Stepwise edits to a nanobody against a Micromonospora cell wall-binding protein

The target, a cell wall-binding protein from Micromonospora (possibly one domain of it): MSGVSLTLHAMTTWLYAYDGGKPFAWTSDGRDYWIVGGSTWWARRDGKWLYSPRGRVVGYFDGQTVYDSDTHRPAYFVG

The starting nanobody binder, numbered sequentially along its chain: QVQLVESGGGLVQAGGSLRLSCAVSGRTSDVNSVGWFRQAPGKEREFVAGISWSSGKTYVADSAKGRFTISRDNAKNSVYLQMDSLKPEDTALYYCAANVASRTTIRTNEDYYQYWGQGTQVTVSS

A model of the two together, with the target as the first chain:
């Protein structure tokens, strides 16, 4: 969308634990995700994939759900 | 945020024993599992043993199986690594680490652990 206003760009997107809905991580740029409660970098999104700071795939998006890359079960959802 | 502080390292002769402790503090309700890792000079950090916070299930790496035991004390938010039959090859800096992701499975790859202690040195002399 080429006409996105500055107010729409200021939004924070949250990831919540699939079990119980506890906030886990957030992003302000859709790329870097940070663990709630501090400044700990959790992962970087590239396409559907989420990469740890060392470059390992730890999760992937399918729609509004993030799946665990090892078990392929839902881990988080977008709120 | 979670803080971890290791203790109990030291110098011991081969065949001896040490007990390492990991005190876990901060947002401990976020912790899913705690793992012990070790790093010898010039080597990659490697998994040693882990314990699930909720279930108490444990997993010990093949190199330590039968010699090392991991346990926890929920009242003290502490995790212990009992190391028996120590070998010179066990010489390393030992770290405890917390996995706060929403999974209960013990992970052996360090990339699944978000919080780390400063380490405690274990030196096993021949």
């Amino acid at each position: 969308m080429s006409g996105v206003s500055l107010t729409l760009h200021a939004m924070t997107t949250w990831l919540y634990a699939y079990d119980g809905g506890k906030p886990f991580a957030w992003t302000s740029d859709g790329r870097d995700y940070w663990i709630v409660g501090g400044s700990t970098w959790w992962a970087r999104r590239d396409g559907k994939w989420l990469y740890s700071p060392r470059g390992r795939v730890v999760g992937y998006f399918d729609g509004q759900t993030v799946y665990d890359s090892d078990t392929h079960r839902p881990a988080y959802f977008v709120g | 945020q979670v803080q971890l502080v290791e203790s109990g390292g030291g110098l011991v002769q081969a065949g001896g024993s040490l007990r390492l402790s990991c005190a876990v503090s901060g947002r401990t309700s976020d912790v899913n599992s705690v793992g012990w890792f070790r790093q010898a000079p010039g080597k990659e950090r490697e998994f040693v043993a882990g314990i699930s916070w909720s279930s108490g299930k444990t997993y010990v790496a093949d190199s330590a199986k039968g010699r090392f035991t991991i346990s926890r004390d929920n009242a003290k938010n502490s995790v212990y690594l009992q190391m028996d039959s120590l070998k010179p090859e066990d010489t390393a800096l030992y770290y405890c680490a917390a996995n706060v992701a929403s999974r209960t499975t013990i992970r052996t790859n360090e990339d699944y652990y978000q919080y780390w202690g400063q380490g405690t040195q274990v030196t096993v002399s021949s």

All structures and binding outcomes here are computed predictions, and none has been measured.

1. The first edit is D30R, in CDR1 of the binder, where Asp30 forms a salt bridge with Lys22 in a target loop. Here is the call for D30R: predicted binding is down. The variant cannot be placed on the target with confidence, so its contacts are unknown. The likely trouble is that a positive side chain now faces a lysine, turning attraction into repulsion. The starting sequence remains the working design.

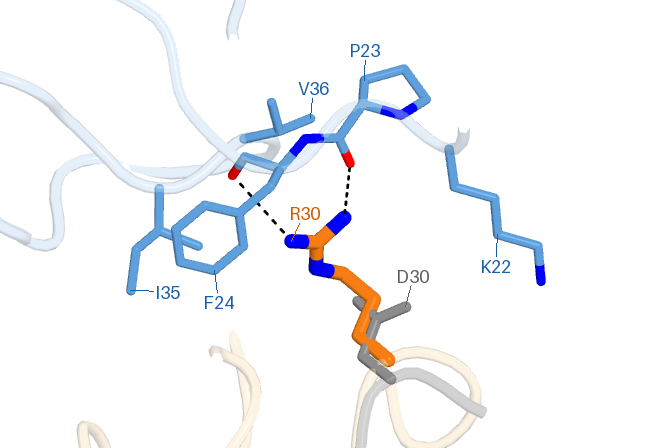
D30R near target Lys22 and Phe24, with the old side chain gray, the new one orange and target residues blue. These views use one predicted model apiece and draw its polar contacts as dashes; a bond that most other predictions lack is treated as absent in the text.

2. Next comes R103L/Y115F, in CDR3, where all later edits also lie. Binder Arg103 has no consistent partner, and Tyr115 only grazes target Ile35 and Thr40. Judged against the working design, R103L/Y115F confers essentially no change in predicted binding. Leu103 settles against target Asp68 and Ala75, while Phe115 brushes Thr40. Elsewhere, binder Gln1 meets target Gly38, Ser102 meets Ala17, and Tyr112 hydrogen-bonds to Asp68. These added contacts apparently bring no net benefit, and neither edit is kept.

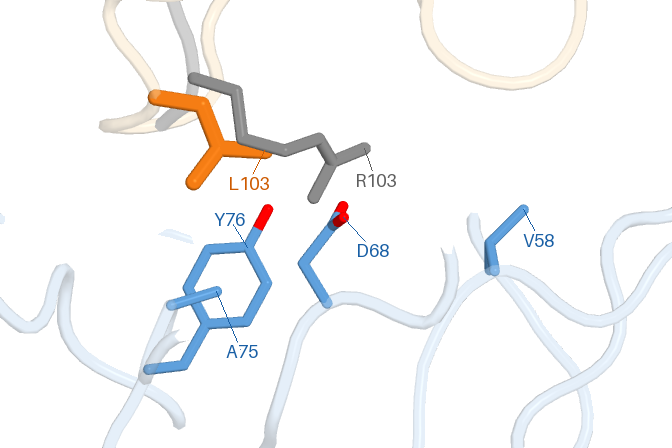
R103L beside target Val58, Asp68, Ala75 and Tyr76.

3. This step is R103K/Y112N. Binder Arg103 lacks a regular contact, whereas Tyr112 rests against target Val58 and Asp70 and hydrogen-bonds to the latter. The annotation for the binder is that R103K/Y112N makes it bind the target better in the model. Lys103 only skims target Asp19. Asn112 gives up the ring's packing but keeps the bond to Asp70, and binder Gln1 and Tyr115 gain hydrogen bonds to target Thr40. A smaller donor at 112 may let the binder seat more comfortably, though this step cannot separate the edits. Both enter the working design.

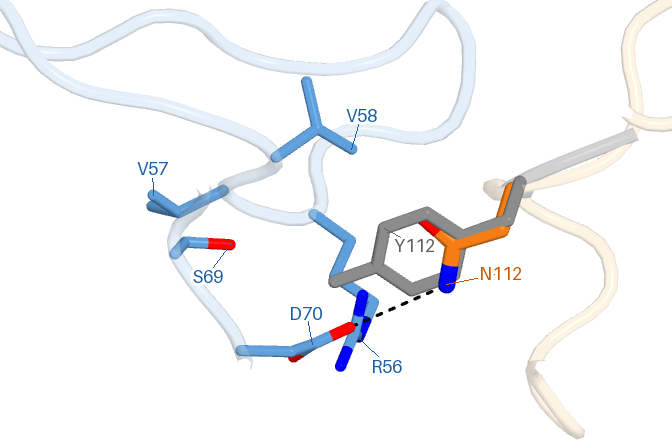
Y112N near target Arg56, Val58 and Asp70.

4. The edit N109Y replaces a binder asparagine that lies against Arg56 in a target loop. Should the binder carry N109Y, its affinity for the target is expected to rise. Tyr109 leans on the same arginine. An aromatic ring offers a broad, electron-rich face to a guanidinium group, which may explain the gain. The edit is kept, even though binder Asp111 loses its packing with target Arg54 and Asn112 loses its hydrogen bond to Asp70.

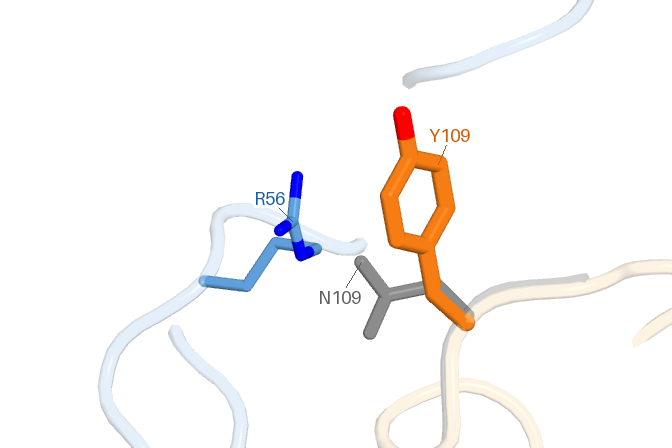
N109Y next to target Arg56.

5. In R107S/Y109N, the binder's Arg107 starts out salt-bridged to target Asp68 and Asp70, and Tyr109 lies along Arg56. When introduced into this binder, R107S/Y109N is predicted to impair binding severely. No reliable model of the complex emerges. Serine has neither the reach nor the charge to pair with the aspartates, and Y109N undoes the gain of step 4. Both probably contribute, and the pair is discarded.

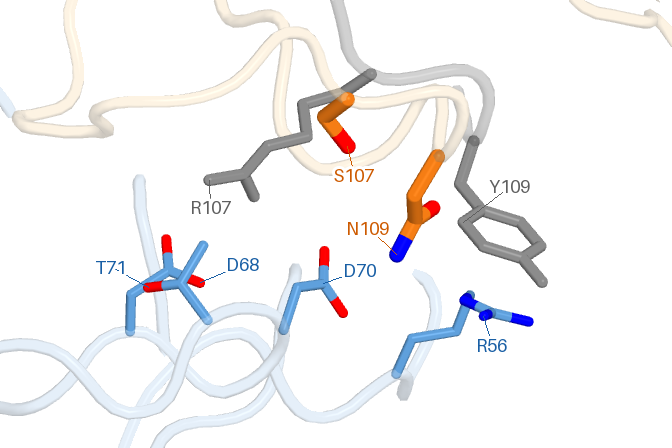
R107S/Y109N with target Arg56, Asp68, Asp70 and Thr71.

6. The edit S102Y changes a binder serine that makes only glancing contact with target Asp68. Here is the call for S102Y: computed binding is up. Tyr102 nestles against Trp42 and Val58, both in target strands, and hydrogen-bonds to Trp42. Neighboring binder Ala101 now touches Trp42 too. The ring seems to cover a nonpolar patch that serine was too small to reach, while still offering a polar group. Tyr102 joins the working design.

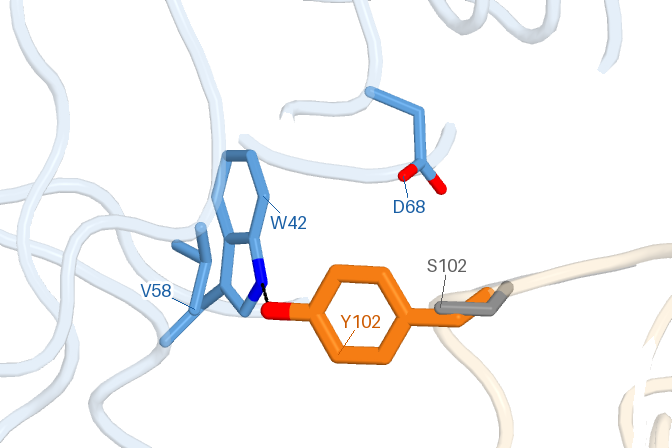
S102Y among target Trp42, Val58 and Asp68.

7. Next is D111T/N112H. Binder Asp111 hydrogen-bonds to target Ser52 and fits against Ser52, Arg54 and Arg56, while Asn112 sits at the fringe of Asp70. Compared with the working design, D111T/N112H confers greatly diminished predicted binding. The variant's position on the target is too uncertain to read contacts from. Removing a carboxylate from between arginines is a plausible cause, but this step alone cannot assign the loss to either edit. Neither is carried forward.

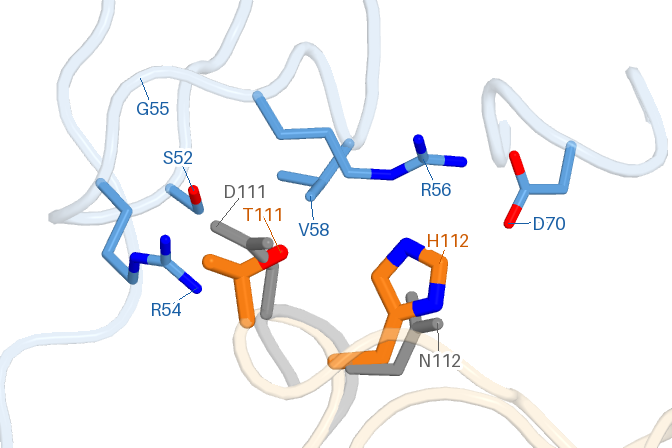
D111T/N112H laid onto the earlier design's pose, near target Ser52, Arg54, Arg56 and Asp70.

8. The edit K103R restores the binder's original arginine in place of a lysine that only skims target Asp19. With K103R, the binder is modelled to bind the target about as well as before. Arg103 brushes target Ala17 and Asp19, so the position looks peripheral. This also suggests that Y112N supplied the gain in step 3, although the surrounding sequence has since changed. Lys103 stays.

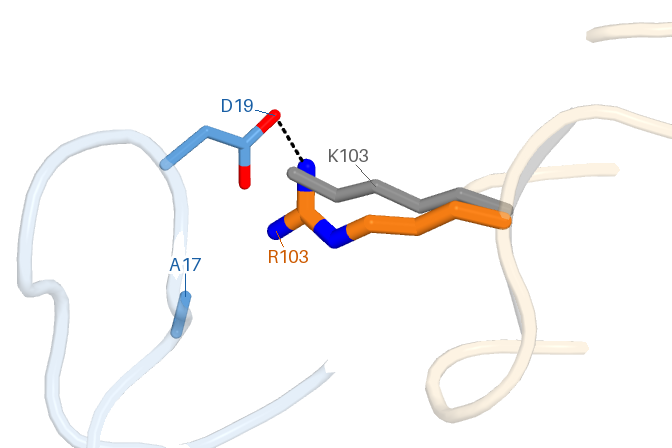
K103R near target Ala17 and Asp19.

9. The edit A101F alters a binder alanine that is tucked against target Phe24 and Trp42, its backbone hydrogen-bonded to Tyr76. Should the binder carry A101F, its predicted affinity will fall sharply. The model finds no dependable way to dock it. Although aromatic neighbors often welcome another ring, this space probably fits little more than a methyl group, and extra bulk could pull the backbone away from Tyr76. Ala101 stays.

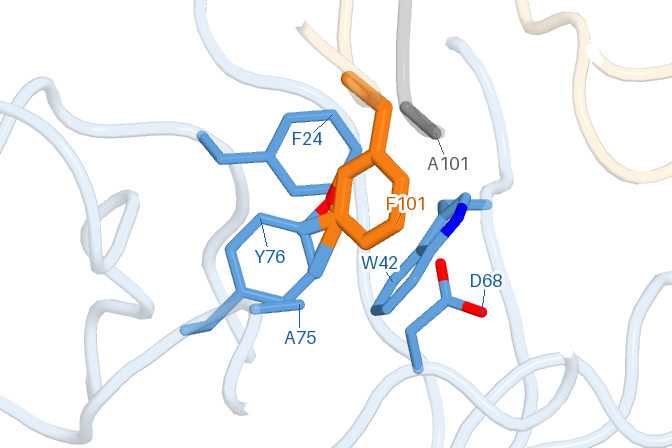
A101F amid target Phe24, Trp42 and Tyr76.

10. The edit E110V replaces a binder glutamate that forms a salt bridge with Arg54 in a target loop. When introduced into this binder, E110V has no clear effect on predicted binding. Val110 rests against Arg54 without any charge pairing. The salt bridge thus seems dispensable, perhaps because water competes for the charges or because nonpolar contact compensates. The working design keeps Glu110.

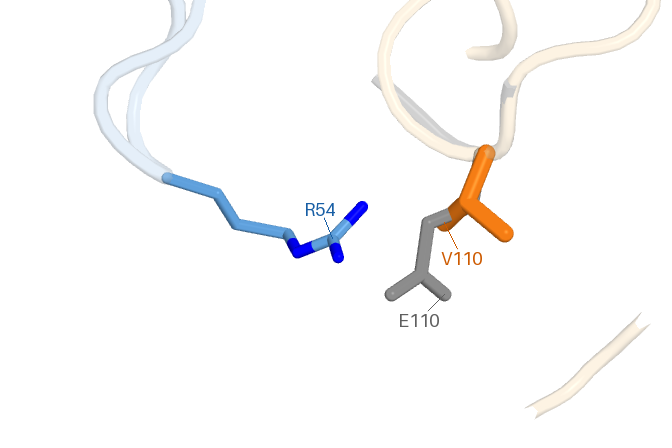
E110V beside target Arg54.

11. The pair R107K/E110D preserves both charges. Beforehand, binder Arg107 bridges to target Asp68 and Asp70, and Glu110 to Arg54. Here is the call for R107K/E110D: predicted binding is far down. Lys107 and Asp110 keep those salt bridges. Binder Val100 gains contact with target Ile35, and Asp111 trades its packing against Arg56 for a salt bridge with it and a hydrogen bond to the Arg54 backbone. However, binder Gln114 leaves target Ile35 and Tyr115 stops resting on Thr40. Shorter side chains may hold their partners only by shifting the loop, though neither edit can be singled out. Both are dropped.

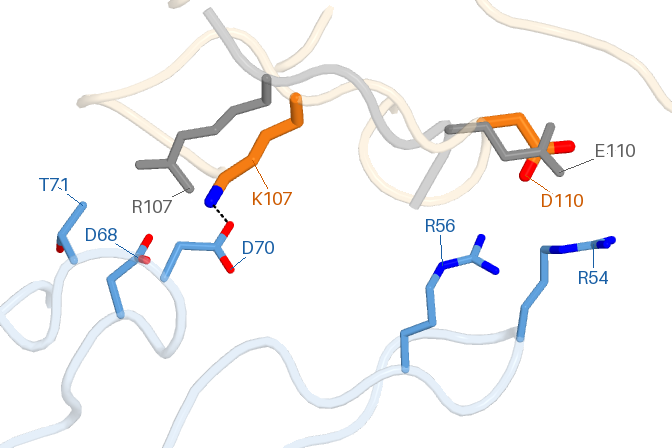
R107K/E110D with target Arg54, Arg56, Asp68 and Asp70.

12. The edit N112S shortens a binder side chain that only just reaches target Asp70. Judged against the working design, N112S confers much weaker computed binding. Ser112 has no lasting contact with the target. Serine is probably too short to engage Asp70, though losing so faint a contact hardly explains so large a drop. Asn112 stays.

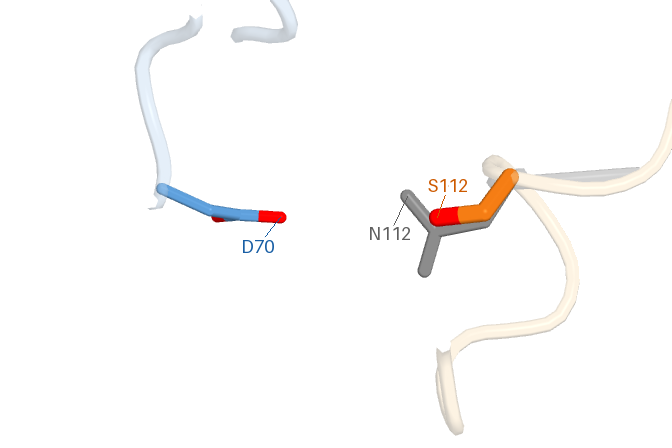
N112S near target Asp70.

13. This step is Y102G/D111L. Binder Tyr102 covers target Trp42 and Val58 and hydrogen-bonds to Trp42, while Asp111 bonds to Ser52 and lies against Arg54 and Arg56. Y102G/D111L makes the binder bind the target far worse in the prediction. The binder adopts a different pose, with Gly102 grazing target Ala17 and Asp19 and Leu111 against Trp42. Removing the ring and the carboxylate together probably leaves too little to hold the earlier arrangement. Neither edit is kept.

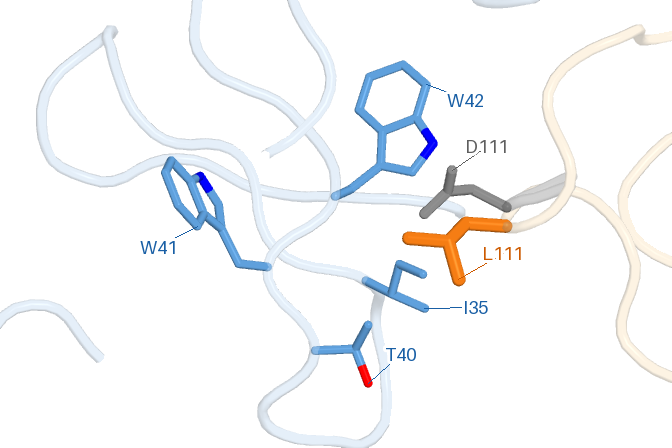
D111L near target Ile35, Thr40, Trp41 and Trp42, with the old binder laid onto the new pose.

14. The edit Y109D puts an acid in place of the binder tyrosine lying along target Arg56. Should the binder carry Y109D, its affinity is expected to fall steeply. Asp109 does form a salt bridge with Arg56. Meanwhile, binder Tyr102 loses its hydrogen bond to target Trp42, gaining one to the Val58 backbone along with contacts to Asp68 and Ala75. Charge pairing apparently cannot replace the broad ring, and an acid beside binder Glu110 and Asp111 may also strain the loop. Tyr109 stays.

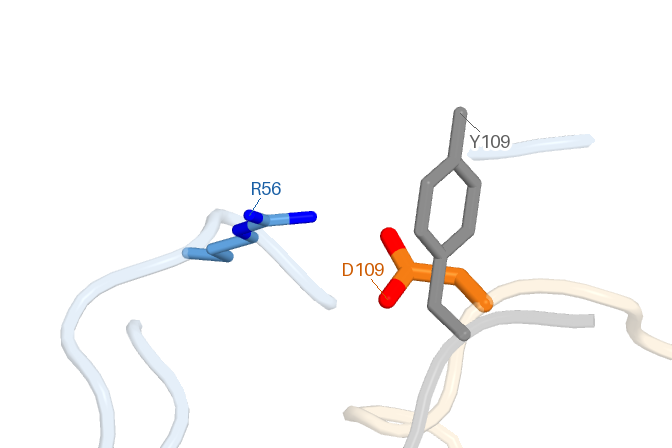
Y109D next to target Arg56.

15. The edit E110W returns to the binder glutamate paired with target Arg54. When introduced into this binder, E110W greatly impairs modelled binding. Trp110 lies against Arg54, but binder Asp111 loses its packing with target Ser52. Since valine was tolerated, the missing charge is an unlikely explanation by itself. More probably, the bulky indole disturbs the seating of Asp111. Glu110 stays.

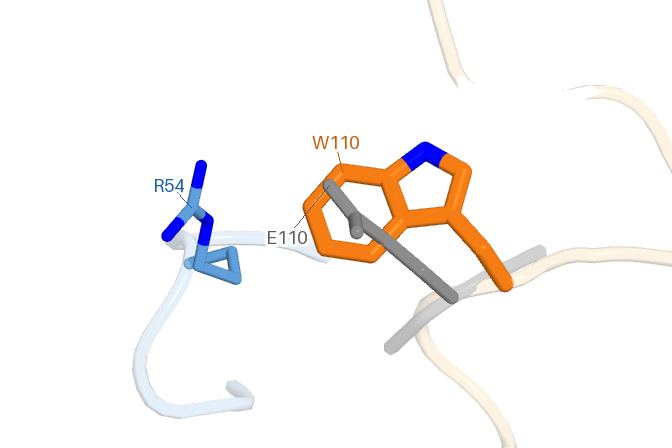
E110W beside target Arg54.

16. The edit N112H, now on its own, replaces the binder asparagine at the edge of target Asp70. Here is the call for N112H: predicted binding is up. His112 hydrogen-bonds to Asp70. Histidine may offer a suitable reach, longer than serine or asparagine and less bulky than the original tyrosine. The result also points to D111T as the likely source of the loss in step 7. His112 enters the working design.

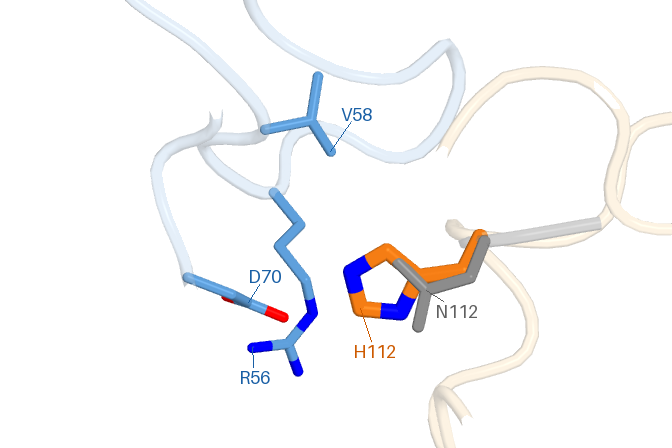
N112H near target Arg56, Val58 and Asp70.

17. The edit Y109H exchanges the binder ring resting on target Arg56 for a smaller one. Compared with the working design, Y109H confers greatly diminished predicted binding. His109 still lies against Arg56 and adds a hydrogen bond to it, so the contacts alone do not explain the drop. As with asparagine and aspartate, the smaller, more polar side chain may be a poorer partner for the arginine's flat face. Tyr109 stays.

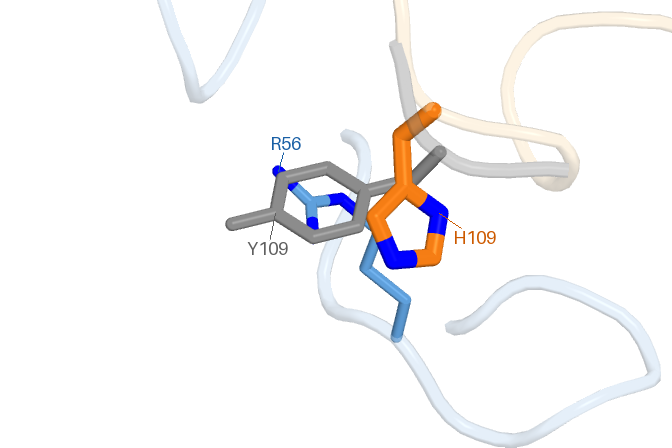
Y109H next to target Arg56.

The best design overall is the one from step 16, carrying S102Y/R103K/N109Y/Y112H. It is predicted to bind far better than the starting nanobody, and its interface is modelled with confidence.

Final sequence: QVQLVESGGGLVQAGGSLRLSCAVSGRTSDVNSVGWFRQAPGKEREFVAGISWSSGKTYVADSAKGRFTISRDNAKNSVYLQMDSLKPEDTALYYCAANVAYKTTIRTYEDHYQYWGQGTQVTVSS

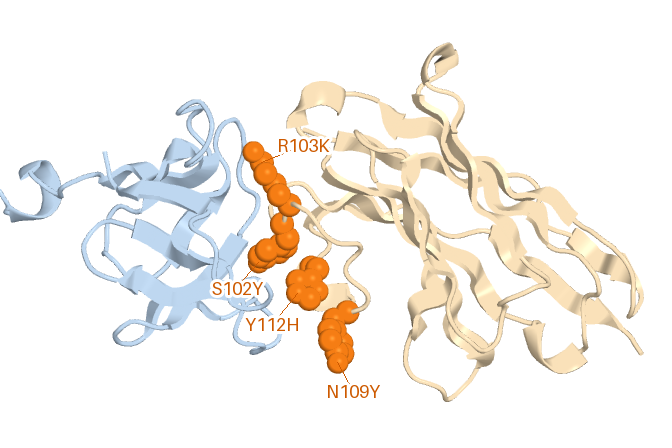
The whole final complex, with the target pale blue, the binder pale orange and side chains that differ from the start as orange spheres.

For this target, the predictions favor a binder whose CDR3 covers a nonpolar patch and matches the charged regions around it. At the patch formed by target Phe24, Trp42 and Val58, they favor a small alanine at binder position 101, its backbone bonded to Tyr76, and a tyrosine at 102. Facing target Ser52, Arg54 and Arg56, they favor tyrosine at 109 and aspartate at 111, while 110 accepts glutamate or valine. Facing target Asp68 and Asp70, they favor histidine as a hydrogen-bond donor at 112 and appear to favor arginine at 107, though that residue was never changed alone.

At the edges, the models support keeping binder Asp30 opposite target Lys22. Binder Gln1, Gln114 and Tyr115 add contacts along the target stretch from Ile35 to Thr40, and position 103 seems to matter little. The predictions argue against a positive charge at 30, a bulky ring at 101 or 110, a smaller polar residue at 109 and serine at 112. They also caution against trusting a new salt bridge or a conserved charge by itself, since size and fit appear to matter as much as charge on this surface.